Designing a minibinder against a CheW-like domain

The target is a CheW-like domain-containing protein from Silvanigrellaceae.

Target sequence: MEFNEDENKYLIFKILNEEYACNLLQIKEVIKPINIKPVPFMVPYFKGIINLRGKIISIIDFRIKISPKFIDKESNGTILIVENYNLSIGVIVDDLVSVQTINNEEIQKNNEMKYSIDIKFIIGNYILKEKPITIIDLLSSISDEELKLINENTNFAINS

Starting binder: RIEVDDDDDDDEFEVHISGGDDDPYVVALIEIAPSQMPNAEFAVTLDGDDYDAEPDQLSDTIVQLRFPNSGKTVTVRALKQ

The predicted pose of the binder on its target:
């Protein structure tokens, strides 16, 4: 009963002036992007690691991952700690907006649409008060190969 | 377990709980009605003892609280403005 009440709840957030949503069940915690330890030899969107109460968590900047030309010196974003059964990562977004109930029927899928961004983690679109919101699976945005590489380099950085 | 005290003064909020692993804290994301914005305040207790949760206002409608993962009964009550 209690888990069923959260299955259709989505966290709305902003990246580069566009609104996105992810299922609220994936979100464990929200933190400020401070004390990120850089890890060398990584892709630009991998910002490094943090120690969150003894747990080492890799931090990915989604603003850079979606738009590789993005450069933000002020780092005013917000980290979403995203988890499922086997994976815990931190994702930097620009800002949080609200929580919305979105039923599966309300999600628009356009298999023939040409997106300007080639993002395989897009679940669909939702219209809220005439504004489009892109629904994404944050954990699926990191491939198994990327995750393996991040984990290997993170272990090296911890041990140095 | 978390108990929520919802007063009759049109205080509407929903609580979304995460945690319960090895984490020393449990995290609650509280969705609050716009009529209670800004500066929503909460009274939190652990087995009846006052606890200073230090709320984080994440947006106009979302507040985050953290509690020790202690097995104690947590009570959360929104304070009137």
């Amino acid at each position: 009963m209690e888990f069923n009440e959260d299955e259709n709840k989505y966290l709305i957030f902003k990246i580069l002036n566009e609104e996105y949503a992810c299922n609220l069940l994936q979100i464990k915690e929200v933190i400020k992007p401070i004390n990120i330890k850089p890890v060398p030899f990584m892709v630009p969107y991998f910002k490094g690691i943090i120690n969150l109460r003894g747990k080492i968590i890799s931090i990915i900047d989604f603003r850079i991952k979606i738009s590789p030309k993005f450069i933000d010196k002020e780092s005013n974003g917000t980290i979403l700690i995203v988890e499922n059964y086997n994976l815990s990562i931190g994702v930097i977004v620009d800002d949080l907006v609200s929580v919305q109930t979105i039923n599966n029927e309300e999600i628009q899928k356009n298999n023939e649409m040409k997106y300007s961004i080639d993002i395989k983690f897009i679940i669909g679109n939702y219209i809220l008060k005439e504004k489009p919101i892109t629904i994404i699976d944050l954990l699926s945005s990191i491939s198994d190969e990327e995750l393996k590489l991040i984990n290997e380099n993170t272990n090296f950085a911890i041990n140095s | 377990r978390i108990e929520v005290d919802d007063d009759d003064d049109d205080d509407e909020f929903e609580v979304h709980i995460s945690g319960g692993d090895d984490d020393p804290y449990v995290v609650a994301l509280i969705e609050i009605a716009p009529s209670q914005m800004p500066n929503a305040e909460f009274a939190v207790t652990l087995d009846g003892d006052d606890y200073d949760a230090e709320p984080d206002q994440l947006s106009d409608t979302i507040v985050q609280l953290r509690f020790p993962n202690s097995g104690k009964t947590v009570t959360v009550r929104a304070l009137k403005q």

Every structure and outcome here is a computer prediction, with nothing measured in a laboratory.

Q: In the starting binder, V4 has no steady target contact and L29 only grazes target L24 and I27. Does V4I+L29F make the binder stick better in the prediction?

A: Yes, predicted binding improves, and this design becomes the running best. I4 meets target M1 and F3, while F29 lies across target I27 through V30. Both larger hydrophobic side chains probably fill empty space, though their contributions cannot be separated.

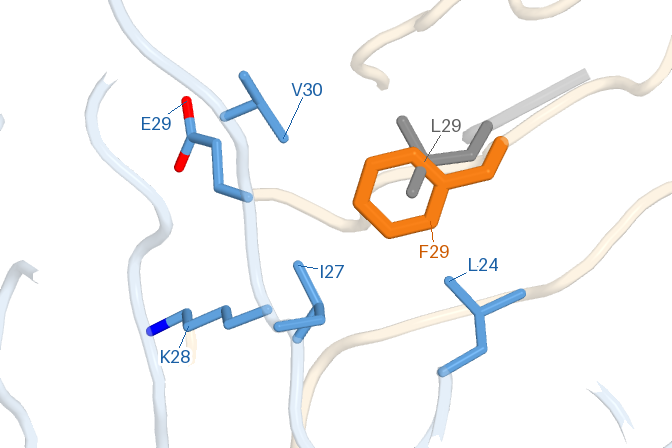
L29F beside target L24 and I27 through V30, with the old side chain gray, the new one orange and target residues blue. These views use one predicted model apiece and draw its polar contacts as dashes; the text follows the consensus of the predictions, so the two can differ.

Q: Binder I2 touches target F3, E31 forms a salt bridge with target K9, L58 rests on target V30 and L96, and I62 on target S98 and V99. Is I2F+E31F+L58M+I62S tolerated without loss of predicted affinity?

A: No, predicted affinity falls sharply, and no reliable complex emerges. Removing both a charge pair and I62's hydrophobic contact is a plausible cause.

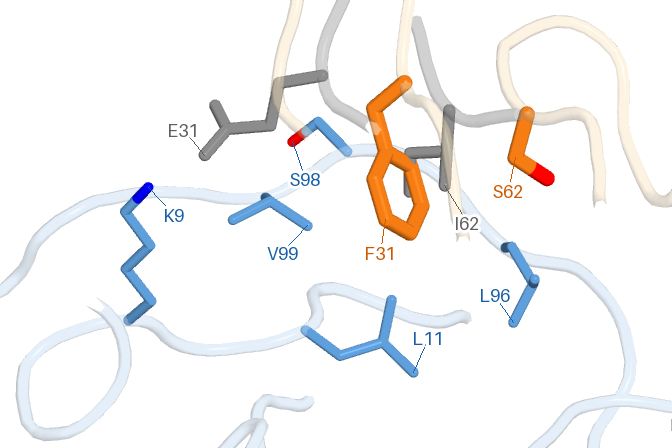
E31F and I62S near target K9, S98 and V99.

Q: Binder S18 hydrogen-bonds to the backbone of target I27 and K28, while E31 and I62 both touch target V99. True or false: S18W+E31W+I62W is predicted to bind less tightly than the running best.

A: True, far less tightly, with no dependable placement. The bulky tryptophans may not fit, and the charge pair with target K9 is again impossible.

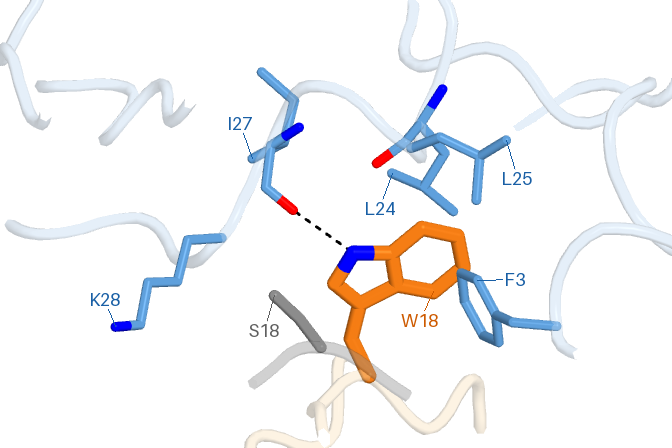
S18W near target L24, I27 and K28.

Q: Binder R1 has no steady contact, I17 touches target F3, V27 touches target E29, and E31 pairs with target K9. Does R1H+I17M+V27Y+E31I tend to improve or spoil predicted binding?

A: It tends to spoil it. Y27 gains hydrogen bonds to target E29 and R53, but M17 leaves target F3, and I31 keeps only target V99. The lost contacts, including the salt bridge, apparently outweigh the new ones.

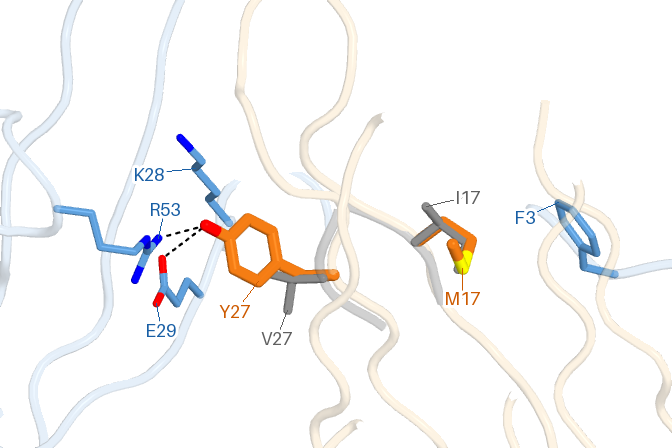
V27Y and I17M with target F3, K28, E29 and R53.

Q: Binder R1 has no regular partner, and E14 forms a salt bridge with target K9. Where does R1L+E14Q land relative to the running best?

A: On par in the prediction, so it is not kept. L1 stays free and Q14 hydrogen-bonds to target K9, suggesting that a neutral polar group suffices here.

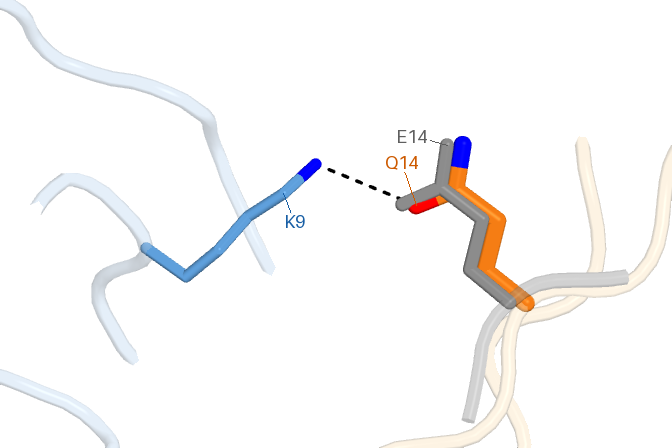
E14Q beside target K9.

Q: Binder F29 covers target I27 through V30, and S59 touches target L96 and hydrogen-bonds to the backbone of target V97. Does F29L+S59Y improve or worsen predicted binding?

A: It worsens it greatly, leaving no credible complex. The starting binder docked with L29, so suspicion falls on tyrosine crowding the target strand at position 59.

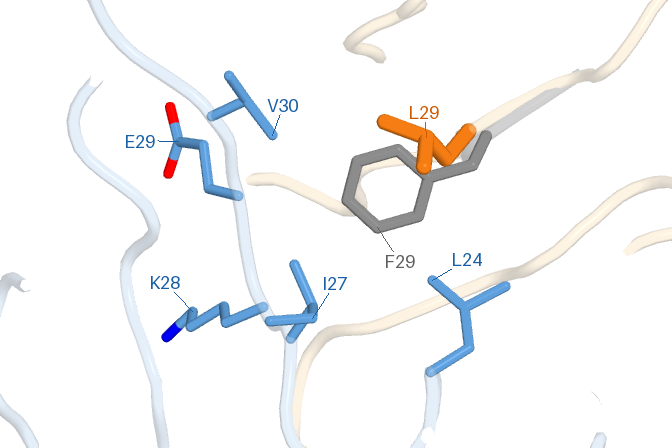
F29L near target L24 and I27 through V30.

Q: Binder H16 touches target K9 and L24, and I62 touches target S98 and V99. Q64 and R66 hydrogen-bond to the backbone of target V30, and R66 also pairs with target E29. Is H16Y+I62H+Q64M+R66Y expected to stick better?

A: No, predicted binding is much worse, and the docking is uncertain. Methionine cannot replace glutamine's side-chain hydrogen bond, one of several possible causes.

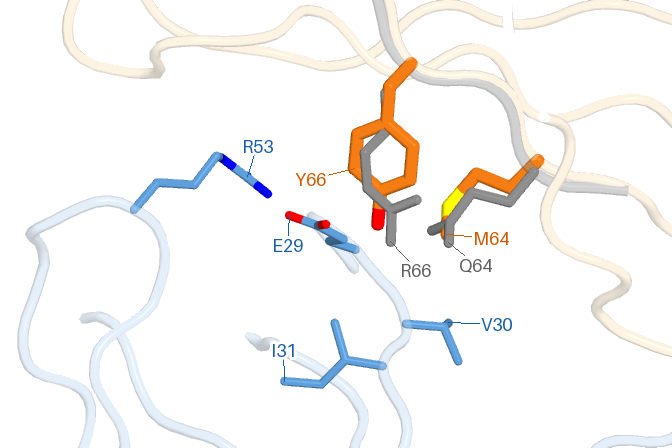
R66Y and Q64M laid onto the earlier design's pose, near target E29, V30 and R53.

Q: Binder D6 brushes target M1, and V27 rests against target E29. Is D6F+V27Q tolerated without loss of predicted affinity?

A: No, predicted affinity drops. F6 sits against target M1 and Q27 still touches target E29, but binder F29 loses target I27 and R66 fits less closely against target E29. Glutamine may disturb its neighbours.

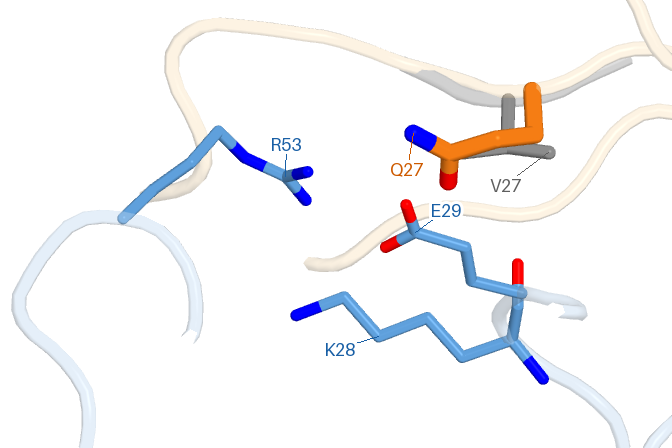
V27Q beside target K28, E29 and R53.

Q: Binder D6 lies just within reach of target M1, and Y25 leans on target R53. True or false: D6A+Y25L is predicted to bind less tightly than the running best.

A: False; it is predicted to bind more tightly and becomes the running best. A6 adds little contact. L25 still meets target R53, which now also touches binder P24 and forms a salt bridge with binder D23. The smaller leucine may let that loop settle closer.

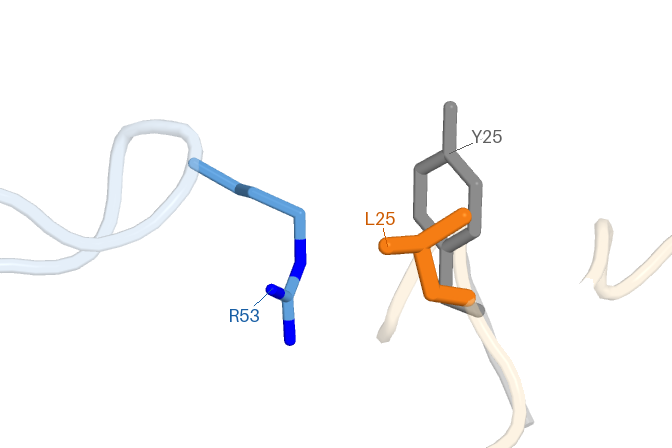
Y25L beside target R53.

Q: Binder I17 now has no steady contact, E31 pairs with target K9, and Q64 and R66 hold target V30, with R66 also bridging to target E29. Does I17L+E31D+Q64N+R66S tend to improve or spoil predicted binding?

A: It spoils it badly, and no trustworthy pose appears. D31, N64 and S66 are all shorter than the residues they replace and may fail to reach their partners.

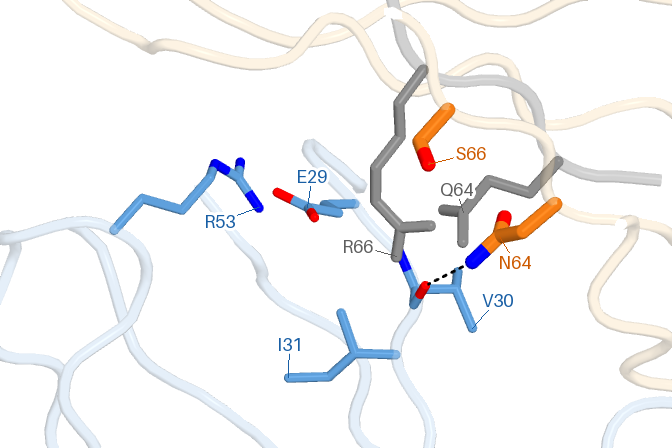
R66S and Q64N near target E29, V30 and R53.

Q: Binder I62 contacts target S98 and V99, and Q64 hydrogen-bonds to the backbone of target V30. Where does I62M+Q64D land relative to the running best?

A: Far below it, with no convincing predicted complex. Aspartate cannot donate a side-chain hydrogen bond and brings negative charge near target E29, though losing isoleucine's shape could matter too.

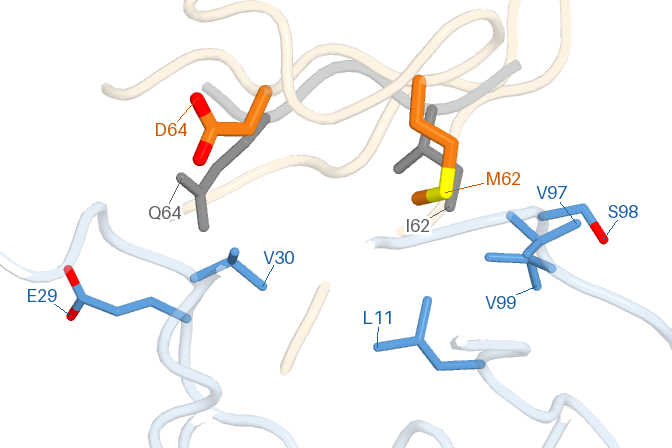
I62M and Q64D near target E29, V30, S98 and V99.

Q: Binder D5 grazes target M1, S18 and S59 hydrogen-bond to the backbones of target K28 and V97 respectively, and T61 skims target V97 and S98. Does D5V+S18K+S59A+T61N improve or worsen predicted binding?

A: It improves it, giving a new running best. V5 has no steady contact, K18 hydrogen-bonds to the backbone of target L24 and I27, A59 nestles against target L96 and V97, and N61 hydrogen-bonds to the backbone of target V99. These new backbone bonds may explain the gain.

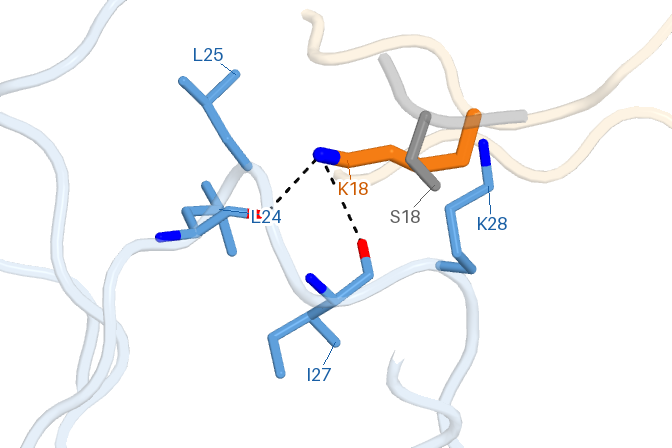
S18K beside target L24, I27 and K28.

Q: Binder K18 bonds to the backbone of target L24 and I27, and L58 rests on target V30 and L96. Is K18V+L58E expected to stick better?

A: No, predicted binding weakens. V18 touches target I27 and K28 without those hydrogen bonds, and E58 keeps target V30 but loses L96. The missing bonds or a charge on a hydrophobic patch could each be responsible.

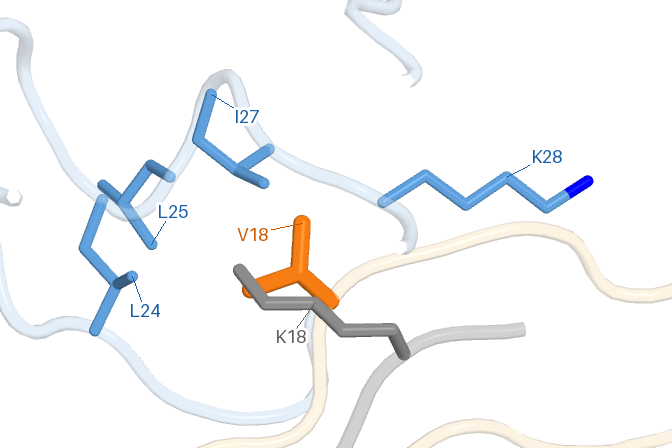
K18V beside target L24, I27 and K28.

Q: Binder D7 and D11 have no steady contacts, and D60 just brushes target V97. Is D7L+D11E+D60E tolerated without loss of predicted affinity?

A: Yes, predicted affinity even improves, making this the running best. Of the new residues, only E60 contacts the target, at S98. The pose shifts: binder R1 reaches target I27 and K28, and I4 meets target L24, while E14 loses target K9 and K18 loses its bond to target L24. The contacts do not reveal which substitution drives this.

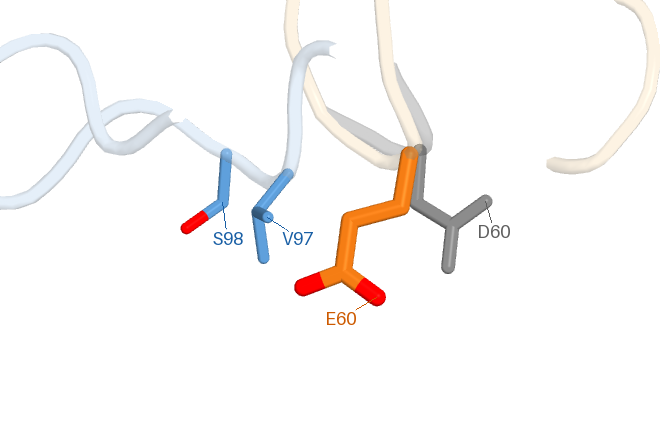
D60E beside target V97 and S98.

Q: Binder D56 has no steady contact, while R66 bonds to target E29 and V30 but lies near the like charge of target R53. True or false: D56V+R66Y is predicted to bind less tightly than the running best.

A: False; predicted binding is roughly equal, and the running best stays. V56 remains free, and Y66 hydrogen-bonds to target E29. Relief from repulsion may offset the lost salt bridge.

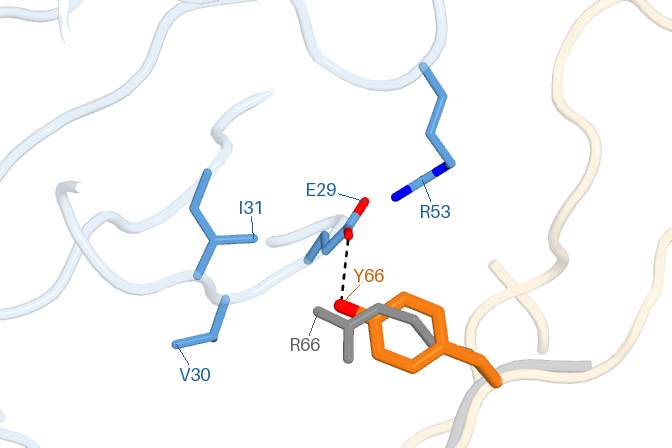
R66Y beside target E29, V30 and R53.

Q: Binder E3 touches target D6, and I62 touches target V99. Does E3F+I62R tend to improve or spoil predicted binding?

A: It spoils it severely. The new F3 hardly reaches the target. R62 keeps target V99 but puts a positive charge near target K9, and binder A59 loses target L96 and V97. Repulsion and crowding are plausible causes.

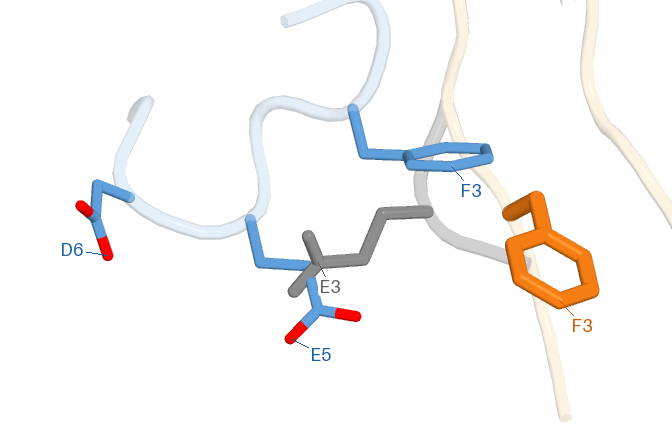
E3F near target F3, E5 and D6.

Q: Binder I4 fits among target D6, K9, L24 and V99, P24 and L25 touch target R53, and E31 pairs with target K9. Where does I4Y+P24D+L25N+E31Q land relative to the running best?

A: Far below it in the prediction. Y4 retains only target K9 and L24, and Q31 scarcely reaches target K9. N25 still touches target R53, and D24 forms salt bridges with target K28 and R53, but D23 loses its own. The new charge pairs apparently cannot offset the losses at positions 4 and 31.

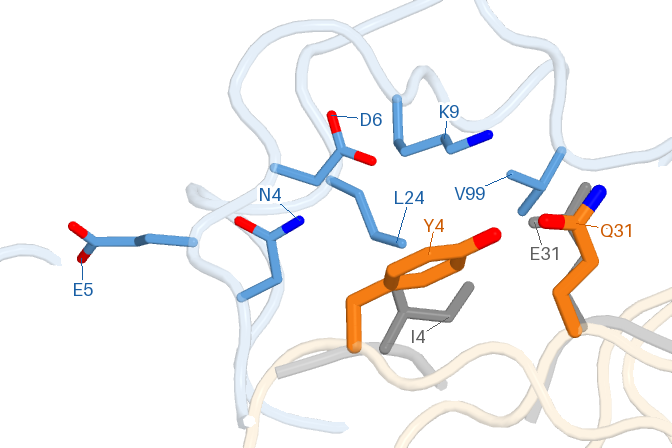
I4Y and E31Q near target D6, K9, L24 and V99.

Q: Binder R1 now pairs with target D6 and bonds to the backbone of target L24 and I27. I4 touches target L24 and V99, L25 target R53, and Q64 target V30. Does R1G+I4V+L25Y+Q64R improve or worsen predicted binding?

A: It worsens it greatly, with no reliable arrangement. V4 and Y25 appeared in earlier docked designs, so losing R1 or Q64 seems the likelier cause.

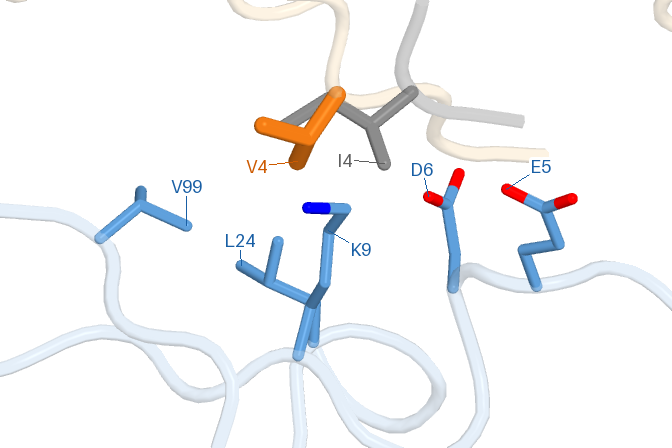
I4V near target D6, K9, L24 and V99.

The overall best is the design from D7L+D11E+D60E, which also carries V4I+L29F, D6A+Y25L and D5V+S18K+S59A+T61N. It has a confidently modelled interface and is predicted to bind far better than the starting binder.

Final binder: RIEIVALDDDEEFEVHIKGGDDDPLVVAFIEIAPSQMPNAEFAVTLDGDDYDAEPDQLAENIVQLRFPNSGKTVTVRALKQ

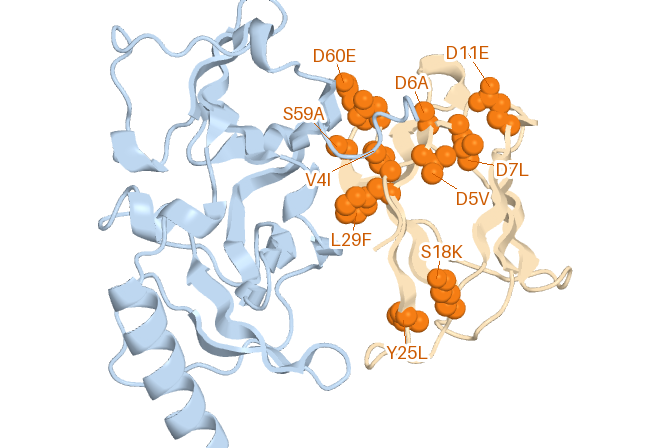
The final complex, with the target pale blue, the binder pale orange and side chains that differ from the start as orange spheres.

The predictions favor a binder that combines hydrophobic contact with hydrogen bonds to the target's strands around V30 and V99. They favor keeping binder E31 opposite target K9, I62 against target V99, and Q64 bonded to target V30. Every design that replaces one of these fares worse, although always alongside other substitutions.

Around them, the favored residues are hydrophobic I4, L25, V27, F29 and L58, a small side chain at 59, and hydrogen-bond donors such as K18 and N61. In the final pose, binder R1 and D23 complement target D6 and R53. Position 66 accepts arginine or tyrosine, both able to reach target E29. The predictions argue against bulky rings at 31, 59 and 62, positive charge at 62 near target K9, and negative charge at 58 or 64 beside target V30.